# Fitting a minibinder to a Spirosomataceae pyrophosphokinase

The starting design is a 94-residue minibinder that lays a helix and a strand against its target, 2-amino-4-hydroxy-6-hydroxymethyldihydropteridine pyrophosphokinase from Spirosomataceae. Nothing here is measured: every structure and every effect is a prediction.

Target sequence: MHQVFLGIGSNLGDREISISNAIENIGISLGRVIKVAPTISTKAWGKTDSPDYLNTVVEIKTELLPLELIEKVLALEAKLGRIRTEKWASRFIDIDILYFNNWHFNTPNLVVPHPYIAERTFVLEPLANIAPYFVHPIHRKTNLELLNTLTNENKESEKGRD

Starting binder: QKFKAVIKALKAIKNKKLKTADEILDVIEKHGVKDEDIAFFLIQFAAYLAEKAKEDENPPDALEEVAKALSNKDWEVEASFDKDGSLSVDIKKR

Co-folded model of the target and the binder:
Amino acid sequence: MHQVFLGIGSNLGDREISISNAIENIGISLGRVIKVAPTISTKAWGKTDSPDYLNTVVEIKTELLPLELIEKVLALEAKLGRIRTEKWASRFIDIDILYFNNWHFNTPNLVVPHPYIAERTFVLEPLANIAPYFVHPIHRKTNLELLNTLTNENKESEKGRD
Amino acid sequence: QKFKAVIKALKAIKNKKLKTADEILDVIEKHGVKDEDIAFFLIQFAAYLAEKAKEDENPPDALEEVAKALSNKDWEVEASFDKDGSLSVDIKKR
């Protein structure tokens, strides 16, 4: 059994339903759902009409090896994210592999841990909620430590404003 | 399926209990694993070895040797497996 953390995001359609459907299908197809973080709403920047992003993180236990997991994640994204309209495919759901055990893959086809974990509050907040003490295998810091570092950096950047 | 050659090669390695780098490289070639799929093969093979290390006292040293043999003039391929169960696969431009 492998410990895997998946990031889930949606910015089109009924995003809460899309995320709920994704979690249900993850439990059916990928592995046993262990923990689900509360969703986070991220406002679209500026004054655009773009809907808010919803993001969450799920911990699963799985027997799937990395290649099998990638294939099933892509299949779920295709199944859950397609809108059949005559002019394009829109995306309702993104599923990212955040961690796979304490393993490190840096290849053209797979980067694990996900390269942007330490830079994204909408990833670190849900991760720190369900797994605060899980150690990032490259940074050698826990999710909580990474979140605190990122939060402090954001505060330092804001000091020079108004 | 997209990774048919990779899956067949891994299945052959499992069924024949192949352990040496030469045996594994022969299977990669025999099953026609293409250059673009080498990363997926190596990731999956390394993950398989990590699972076997939990059951086997002497995991084979083949992982690093296979990774070296798969390197070429354009790409450096590195892979390692540590006793703590950590696994690393790295493919870089030269």

On the binder's third helix, F40, I43, A47 and A50 cover a mostly hydrophobic patch that includes target L65, P66, L67, W103 and F105. Binder Q44 hydrogen-bonds to the backbone of target L67, and binder E51 to target H2. The binder's second strand pairs with target H104 and N106 through the backbones of L87, V89 and I91.

Each step makes substitutions in the reference, the best design so far, which is initially the starting binder.

## Step 1: F40E/L87F/S88P

If F40E/L87F/S88P is the only difference from the reference, does predicted binding stay the same?

Result: No, it falls sharply. In the reference, binder F40 lies against target L67 and N109, and binder L87 against target W103 and F105. The variant cannot be placed reliably, so its contacts are unknown. Proline may distort the pairing strand, and glutamate may sit poorly beside a leucine.

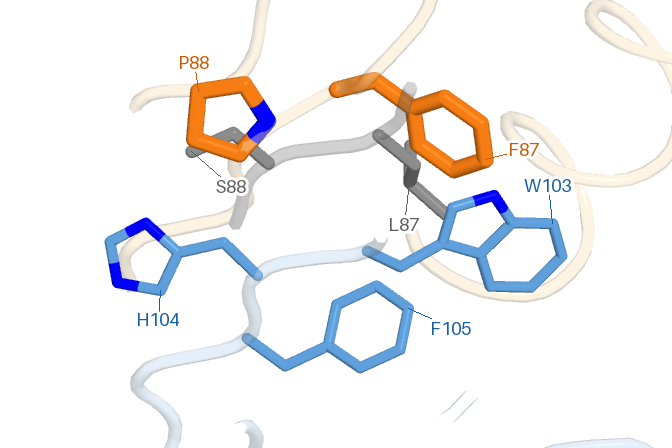
L87F and S88P near target W103, H104 and F105, with old side chains gray, new ones orange and target residues blue. Only one of the repeated predictions is pictured each time, with dashes for its possible hydrogen bonds; the text follows the consensus of the predictions, so the two can differ.

## Step 2: Q44R/S88K/D90L

What's the verdict on Q44R/S88K/D90L?

Result: Unfavourable, with weaker predicted binding. Binder R44 forms a salt bridge with target E68 but gives up glutamine's packing and hydrogen bond with target L67. On the strand, K88 and L90 both meet target H104, but leucine cannot keep aspartate's hydrogen bond to target N106. The new contacts apparently fail to repay those lost.

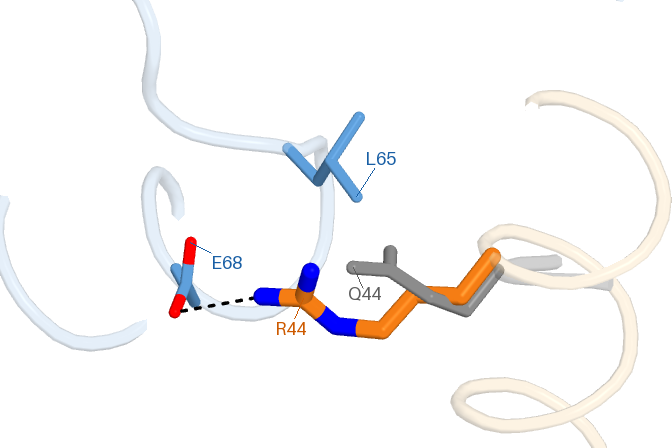
Q44R beside target L65 and E68, with the old binder laid onto the new pose.

## Step 3: E36K/Q44W/L87F

Is E36K/Q44W/L87F expected to keep, gain or lose binding?

Result: Likely to lose a great deal. Binder position 36, on the helix, has little contact before or after. W44 spreads over target L65, L67 and E68 without glutamine's hydrogen bond, while F87 keeps target W103 but loses F105. Extra aromatic bulk seems a poor replacement for the original fit.

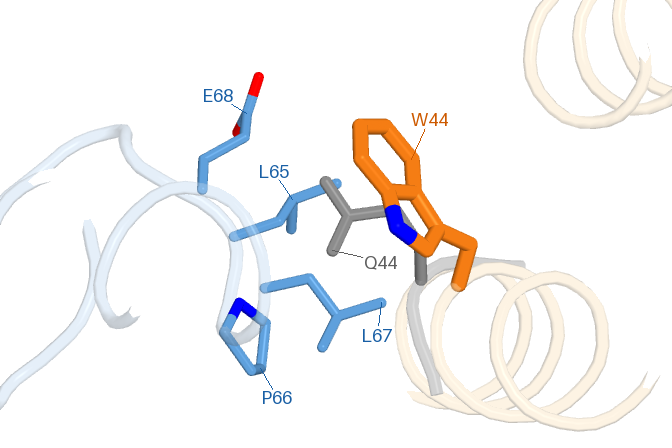
Q44W with target L65, P66, L67 and E68.

## Step 4: V6A/D90N

Does V6A/D90N bind less well than the reference in the model?

Result: No, about as well, and the reference stays. Shortening V6 on the binder's first helix removes its contact with target L67, and nearby F3 loses its contacts too. On the strand, N90 only grazes target N106, where aspartate makes a hydrogen bond. These interactions appear to contribute little.

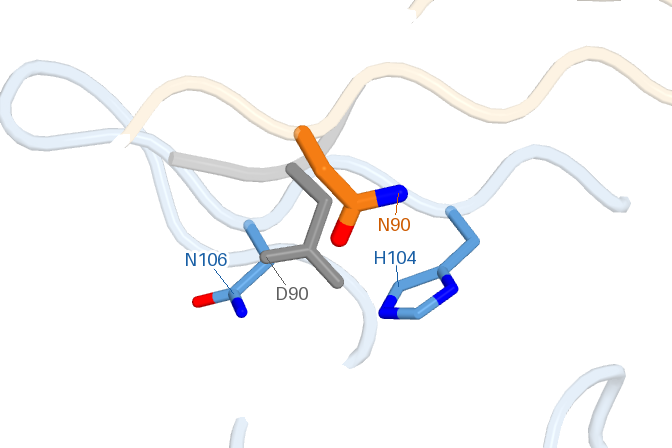
D90N near target H104 and N106.

## Step 5: A12V/F40A/W75Y

How would you rate A12V/F40A/W75Y as a change to predicted binding?

Result: Beneficial, most likely, and all three substitutions enter the reference. Binder position 12 has no lasting target contact either way, and W75Y, on the first strand, removes only a faint touch on target P108. F40A trades packing against target L67 and N109 for a hydrogen bond from its own backbone to N109. Removing the ring may let the helix settle better, though this substitution is not tested alone.

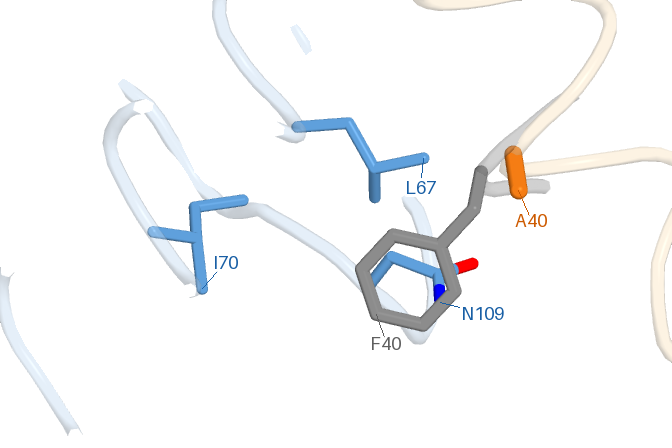
F40A with target L67, I70 and N109.

## Step 6: L87E/V89F

With L87E/V89F as the only change to the new reference, would predicted binding remain the same?

Result: No, it would decrease. Both strand positions lose contact with target F105. Binder E87 also loses its backbone hydrogen bond to target H104, while F89 loses the one to target N106 and now rests on target W103. A charge and a bulky ring in place of two aliphatic side chains probably loosen the strand pairing.

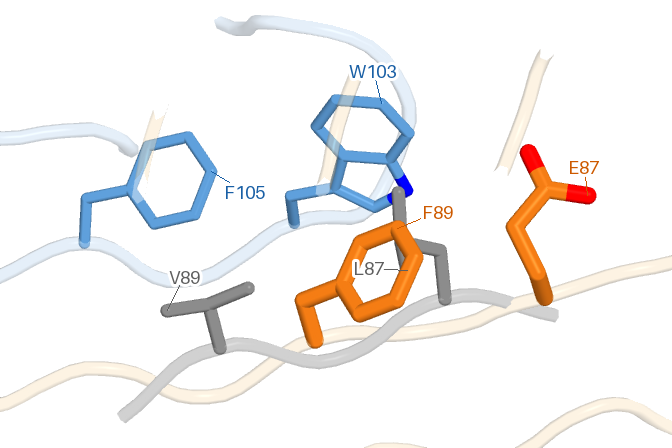
V89F and L87E near target W103 and F105, with the old binder laid onto the new pose.

## Step 7: A40L/Q44R

What's the verdict on A40L/Q44R?

Result: Strongly unfavourable, with much weaker computed binding. Binder L40 loses the backbone hydrogen bond to target N109 and only brushes target L67. R44 again exchanges its hold on target L67 for a salt bridge with target E68. Binder I43 and A47 also shed contacts, suggesting that the helix sits less snugly.

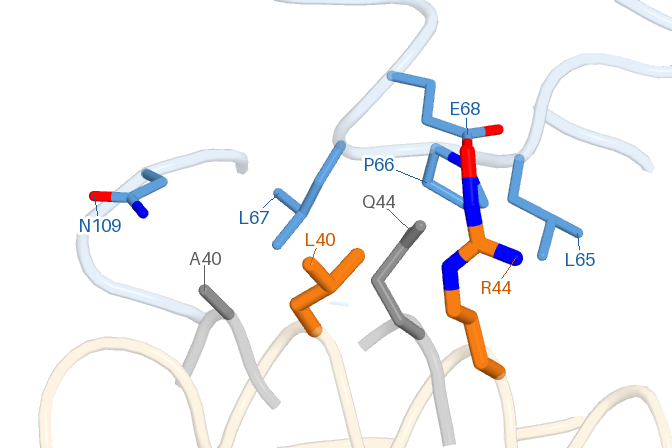
Q44R and A40L with target L65, P66, L67, E68 and N109.

## Step 8: F3N/I43E/L87F

Should we expect F3N/I43E/L87F to keep, gain or lose binding?

Result: Likely to lose binding. Binder N3, in a loop, adds a hydrogen bond to target E71, and F87 keeps leucine's contacts. E43 hydrogen-bonds to target T107 and N109 but leaves target P66 and F105, which isoleucine covers. The new polar bonds may not offset lost hydrophobic packing and the cost of drawing a charge out of water.

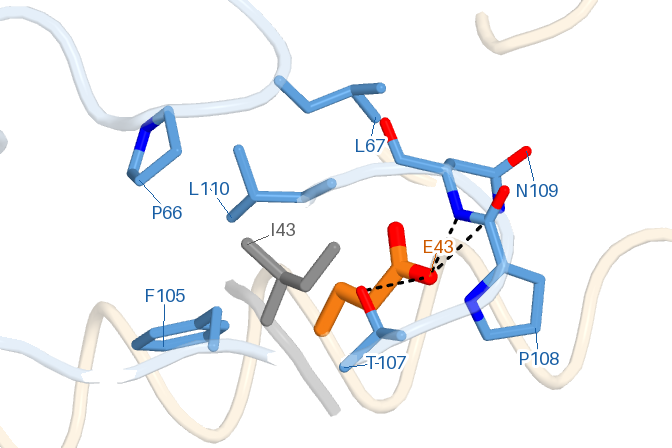
I43E among target P66, F105, T107, N109 and their neighbours.

## Step 9: G85M/L87K

Is G85M/L87K predicted to bind less well than the reference?

Result: Yes, far less well. Binder M85 loses glycine's backbone hydrogen bond to target W103 and merely skims target N102 and R140. K87 loses both the packing on target W103 and F105 and the pairing with target H104. This end of the strand seems to peel away, perhaps because it needs glycine's flexibility, leucine's hydrophobic fit, or both.

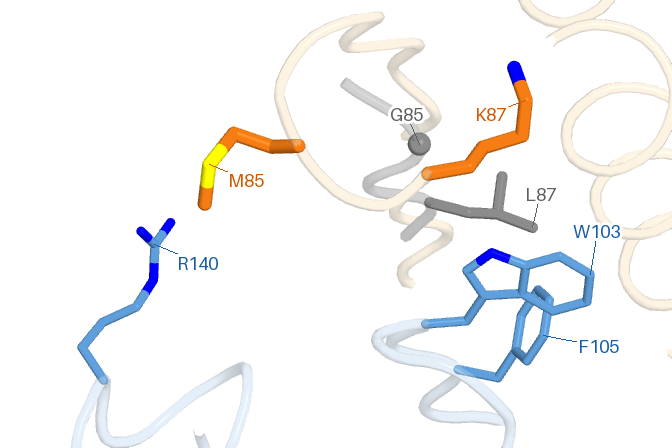
L87K and G85M near target W103, F105 and R140.

## Step 10: A47L/D84H/L87F

How does A47L/D84H/L87F rate for modelled binding?

Result: Very harmful, most likely. Binder F87 retains leucine's contacts, and the loop residue H84 gains one with target R140. On the helix, L47 keeps target W103 but loses P66, and binder Q44 comes away from target L67. A larger side chain at position 47 may prop the helix off the surface.

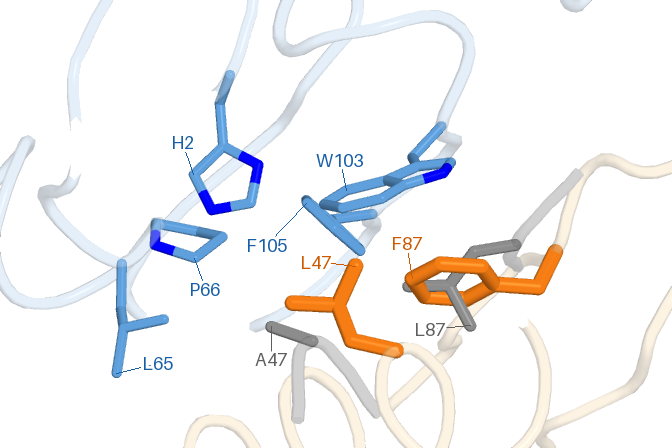
L87F and A47L with target H2, L65, P66, W103 and F105.

## Step 11: F3W/Q44G/I91L

If only F3W/Q44G/I91L separates a variant from the reference, is predicted binding unchanged?

Result: No, it decreases. Binder W3 extends beyond target L67 to I70, E71 and N109. However, G44 has none of glutamine's contacts, and L91 loses target T107 while keeping its strand pairing and its contact with target P108. More packing at the periphery apparently cannot cover these losses.

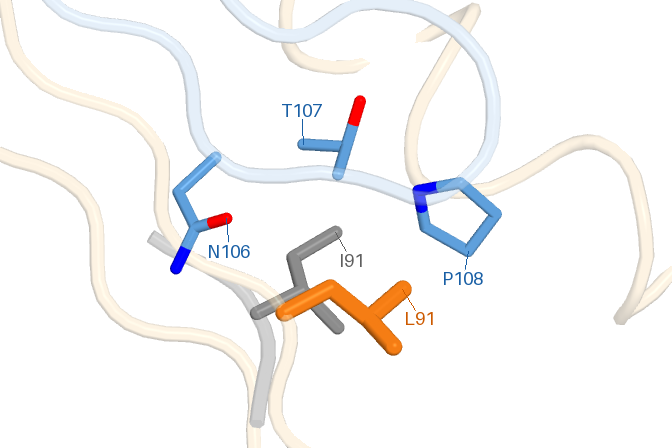
I91L beside target N106, T107 and P108.

## Step 12: F3K/A40V

What's the verdict on F3K/A40V?

Result: Unfavourable, as binding is expected to weaken. Binder K3 swaps packing against target L67 for a salt bridge with target E71. V40 reaches target L67 but lacks alanine's backbone hydrogen bond to target N109. Exposed salt bridges often bring little, and branched valine suits a helix less well than alanine, so either substitution could be responsible.

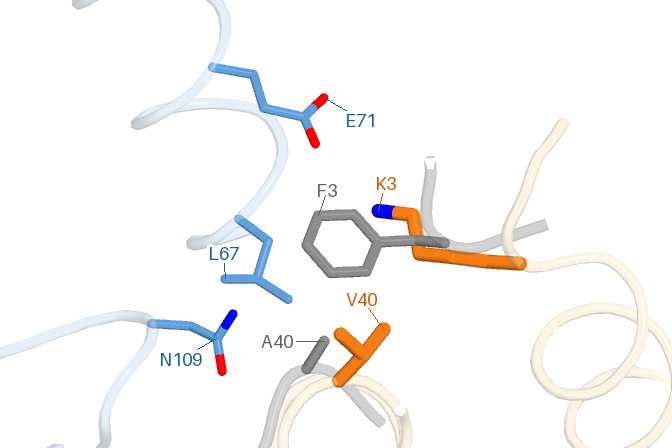
F3K and A40V with target L67, E71 and N109.

## Step 13: K73E/I91H

Is K73E/I91H expected to keep, gain or lose binding?

Result: Likely to gain binding, and both substitutions join the reference. Binder position 73, in a loop, has no lasting target contact before or after. H91 keeps isoleucine's backbone pairing with target N106 and its packing against target T107 and P108. Binder A39 regains contact with target T107, but the contacts otherwise leave the gain unexplained, and neither substitution can take sole credit.

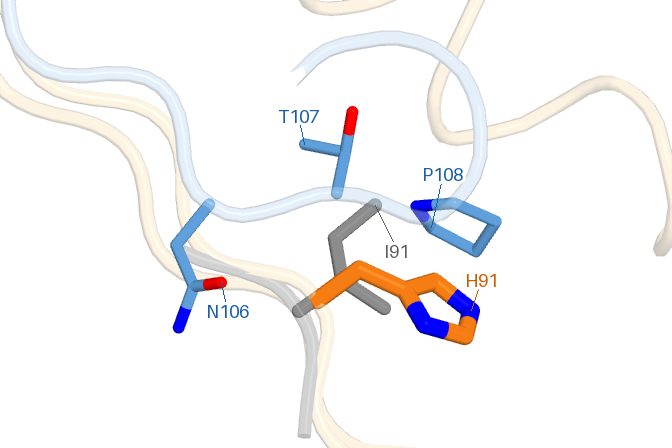
I91H beside target N106, T107 and P108.

## Step 14: Q44S/A47R

Does Q44S/A47R bind less well than the new reference in the model?

Result: Yes, far less well, and no dependable bound arrangement emerges. In the reference, binder A47 nestles against target P66 and W103, where a long, charged arginine probably cannot fit. Serine at binder position 44 may also be too short to reach the backbone of target L67.

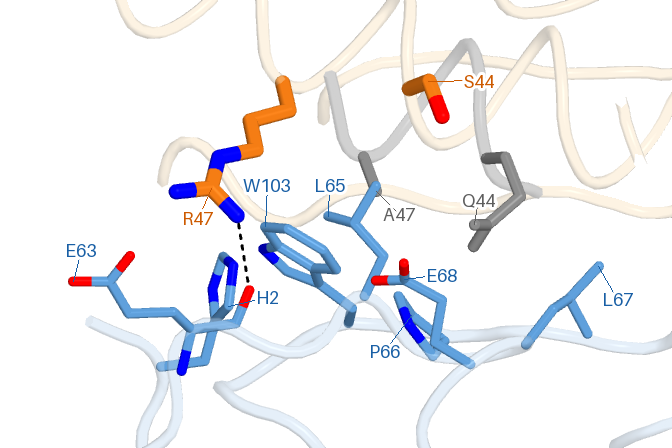
A47R and Q44S among target L65, P66, L67, W103 and their neighbours.

## Step 15: A47R/S88T

How would you rate A47R/S88T for predicted binding?

Result: Very harmful, most likely, and the binder's placement is again uncertain. Binder S88 only grazes target H104 in the reference, and threonine generally suits strands. With Q44 retained this time, suspicion falls on arginine crowding target P66 and W103.

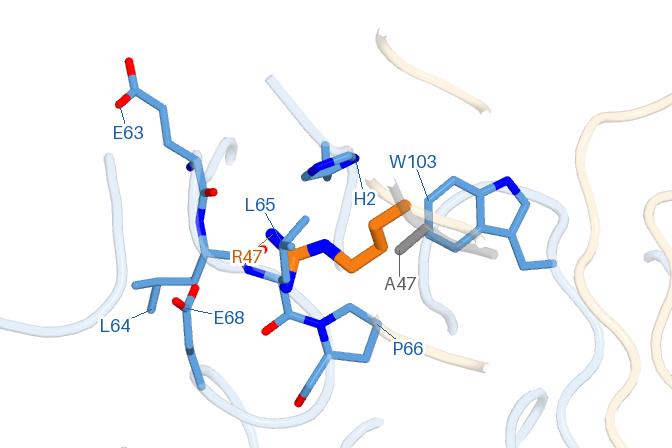
A47R near target L65, P66 and W103, with the variant laid onto the earlier design's pose.

## Step 16: N15K/A47R/H91I

If N15K/A47R/H91I is the only difference from the reference, does computed binding hold steady?

Result: No, it drops steeply, and the complex cannot be modelled with confidence. Binder N15, on the first helix, has no lasting target contact in the reference, and isoleucine at 91 fits against target T107 and P108 in earlier designs. A47R, shared by three variants that fail alike, is the likeliest cause.

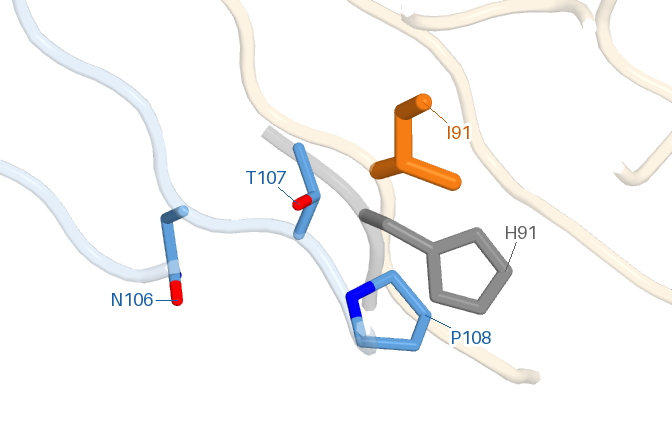
H91I beside target N106, T107 and P108.

## What the target wants

The best design overall comes from step 13 and carries A12V/F40A/K73E/W75Y/I91H. It is predicted to bind better than the start, with a confidently modelled interface.

Final binder: QKFKAVIKALKVIKNKKLKTADEILDVIEKHGVKDEDIAAFLIQFAAYLAEKAKEDENPPDALEEVAKALSNEDYEVEASFDKDGSLSVDHKKR

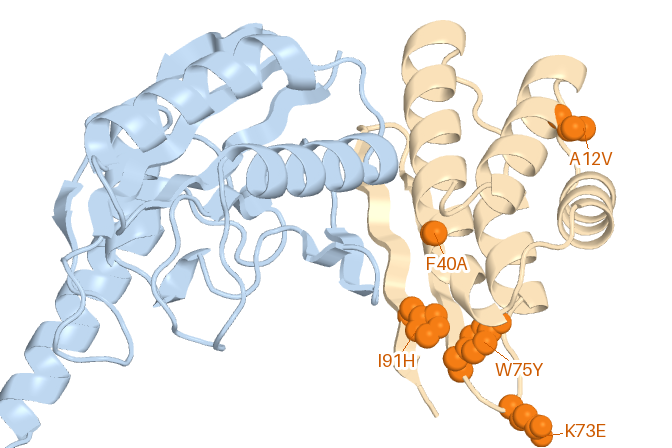
The whole final complex, with the target pale blue, the binder pale orange and side chains that differ from the start as orange spheres.

Because substitutions always come in groups, preferences at single positions are inferences. On the binder's helix, the predictions favour alanine at 40, whose backbone bonds to target N109, and alanine at 47, against target P66 and W103. They favour hydrophobic I43 over target P66 and F105, and Q44 for its hydrogen bond to the backbone of target L67. Binder A50 and E51 also sit in the interface but are never varied.

On the binder's strand, they favour intact backbone pairing with target H104 and N106, with glycine at 85 and aliphatic L87 and V89 against the target's aromatic patch. Histidine at 91 does well in company with E73, while the contacts of binder V6 and D90 appear dispensable.

The predictions argue against enlarging binder positions 40 or 47, replacing Q44, putting charge at 43 or 87, and placing phenylalanine at 87 or 89 or proline at 88. They favour keeping the close helix fit and the paired strand over trading either for salt bridges or extra packing at the rim.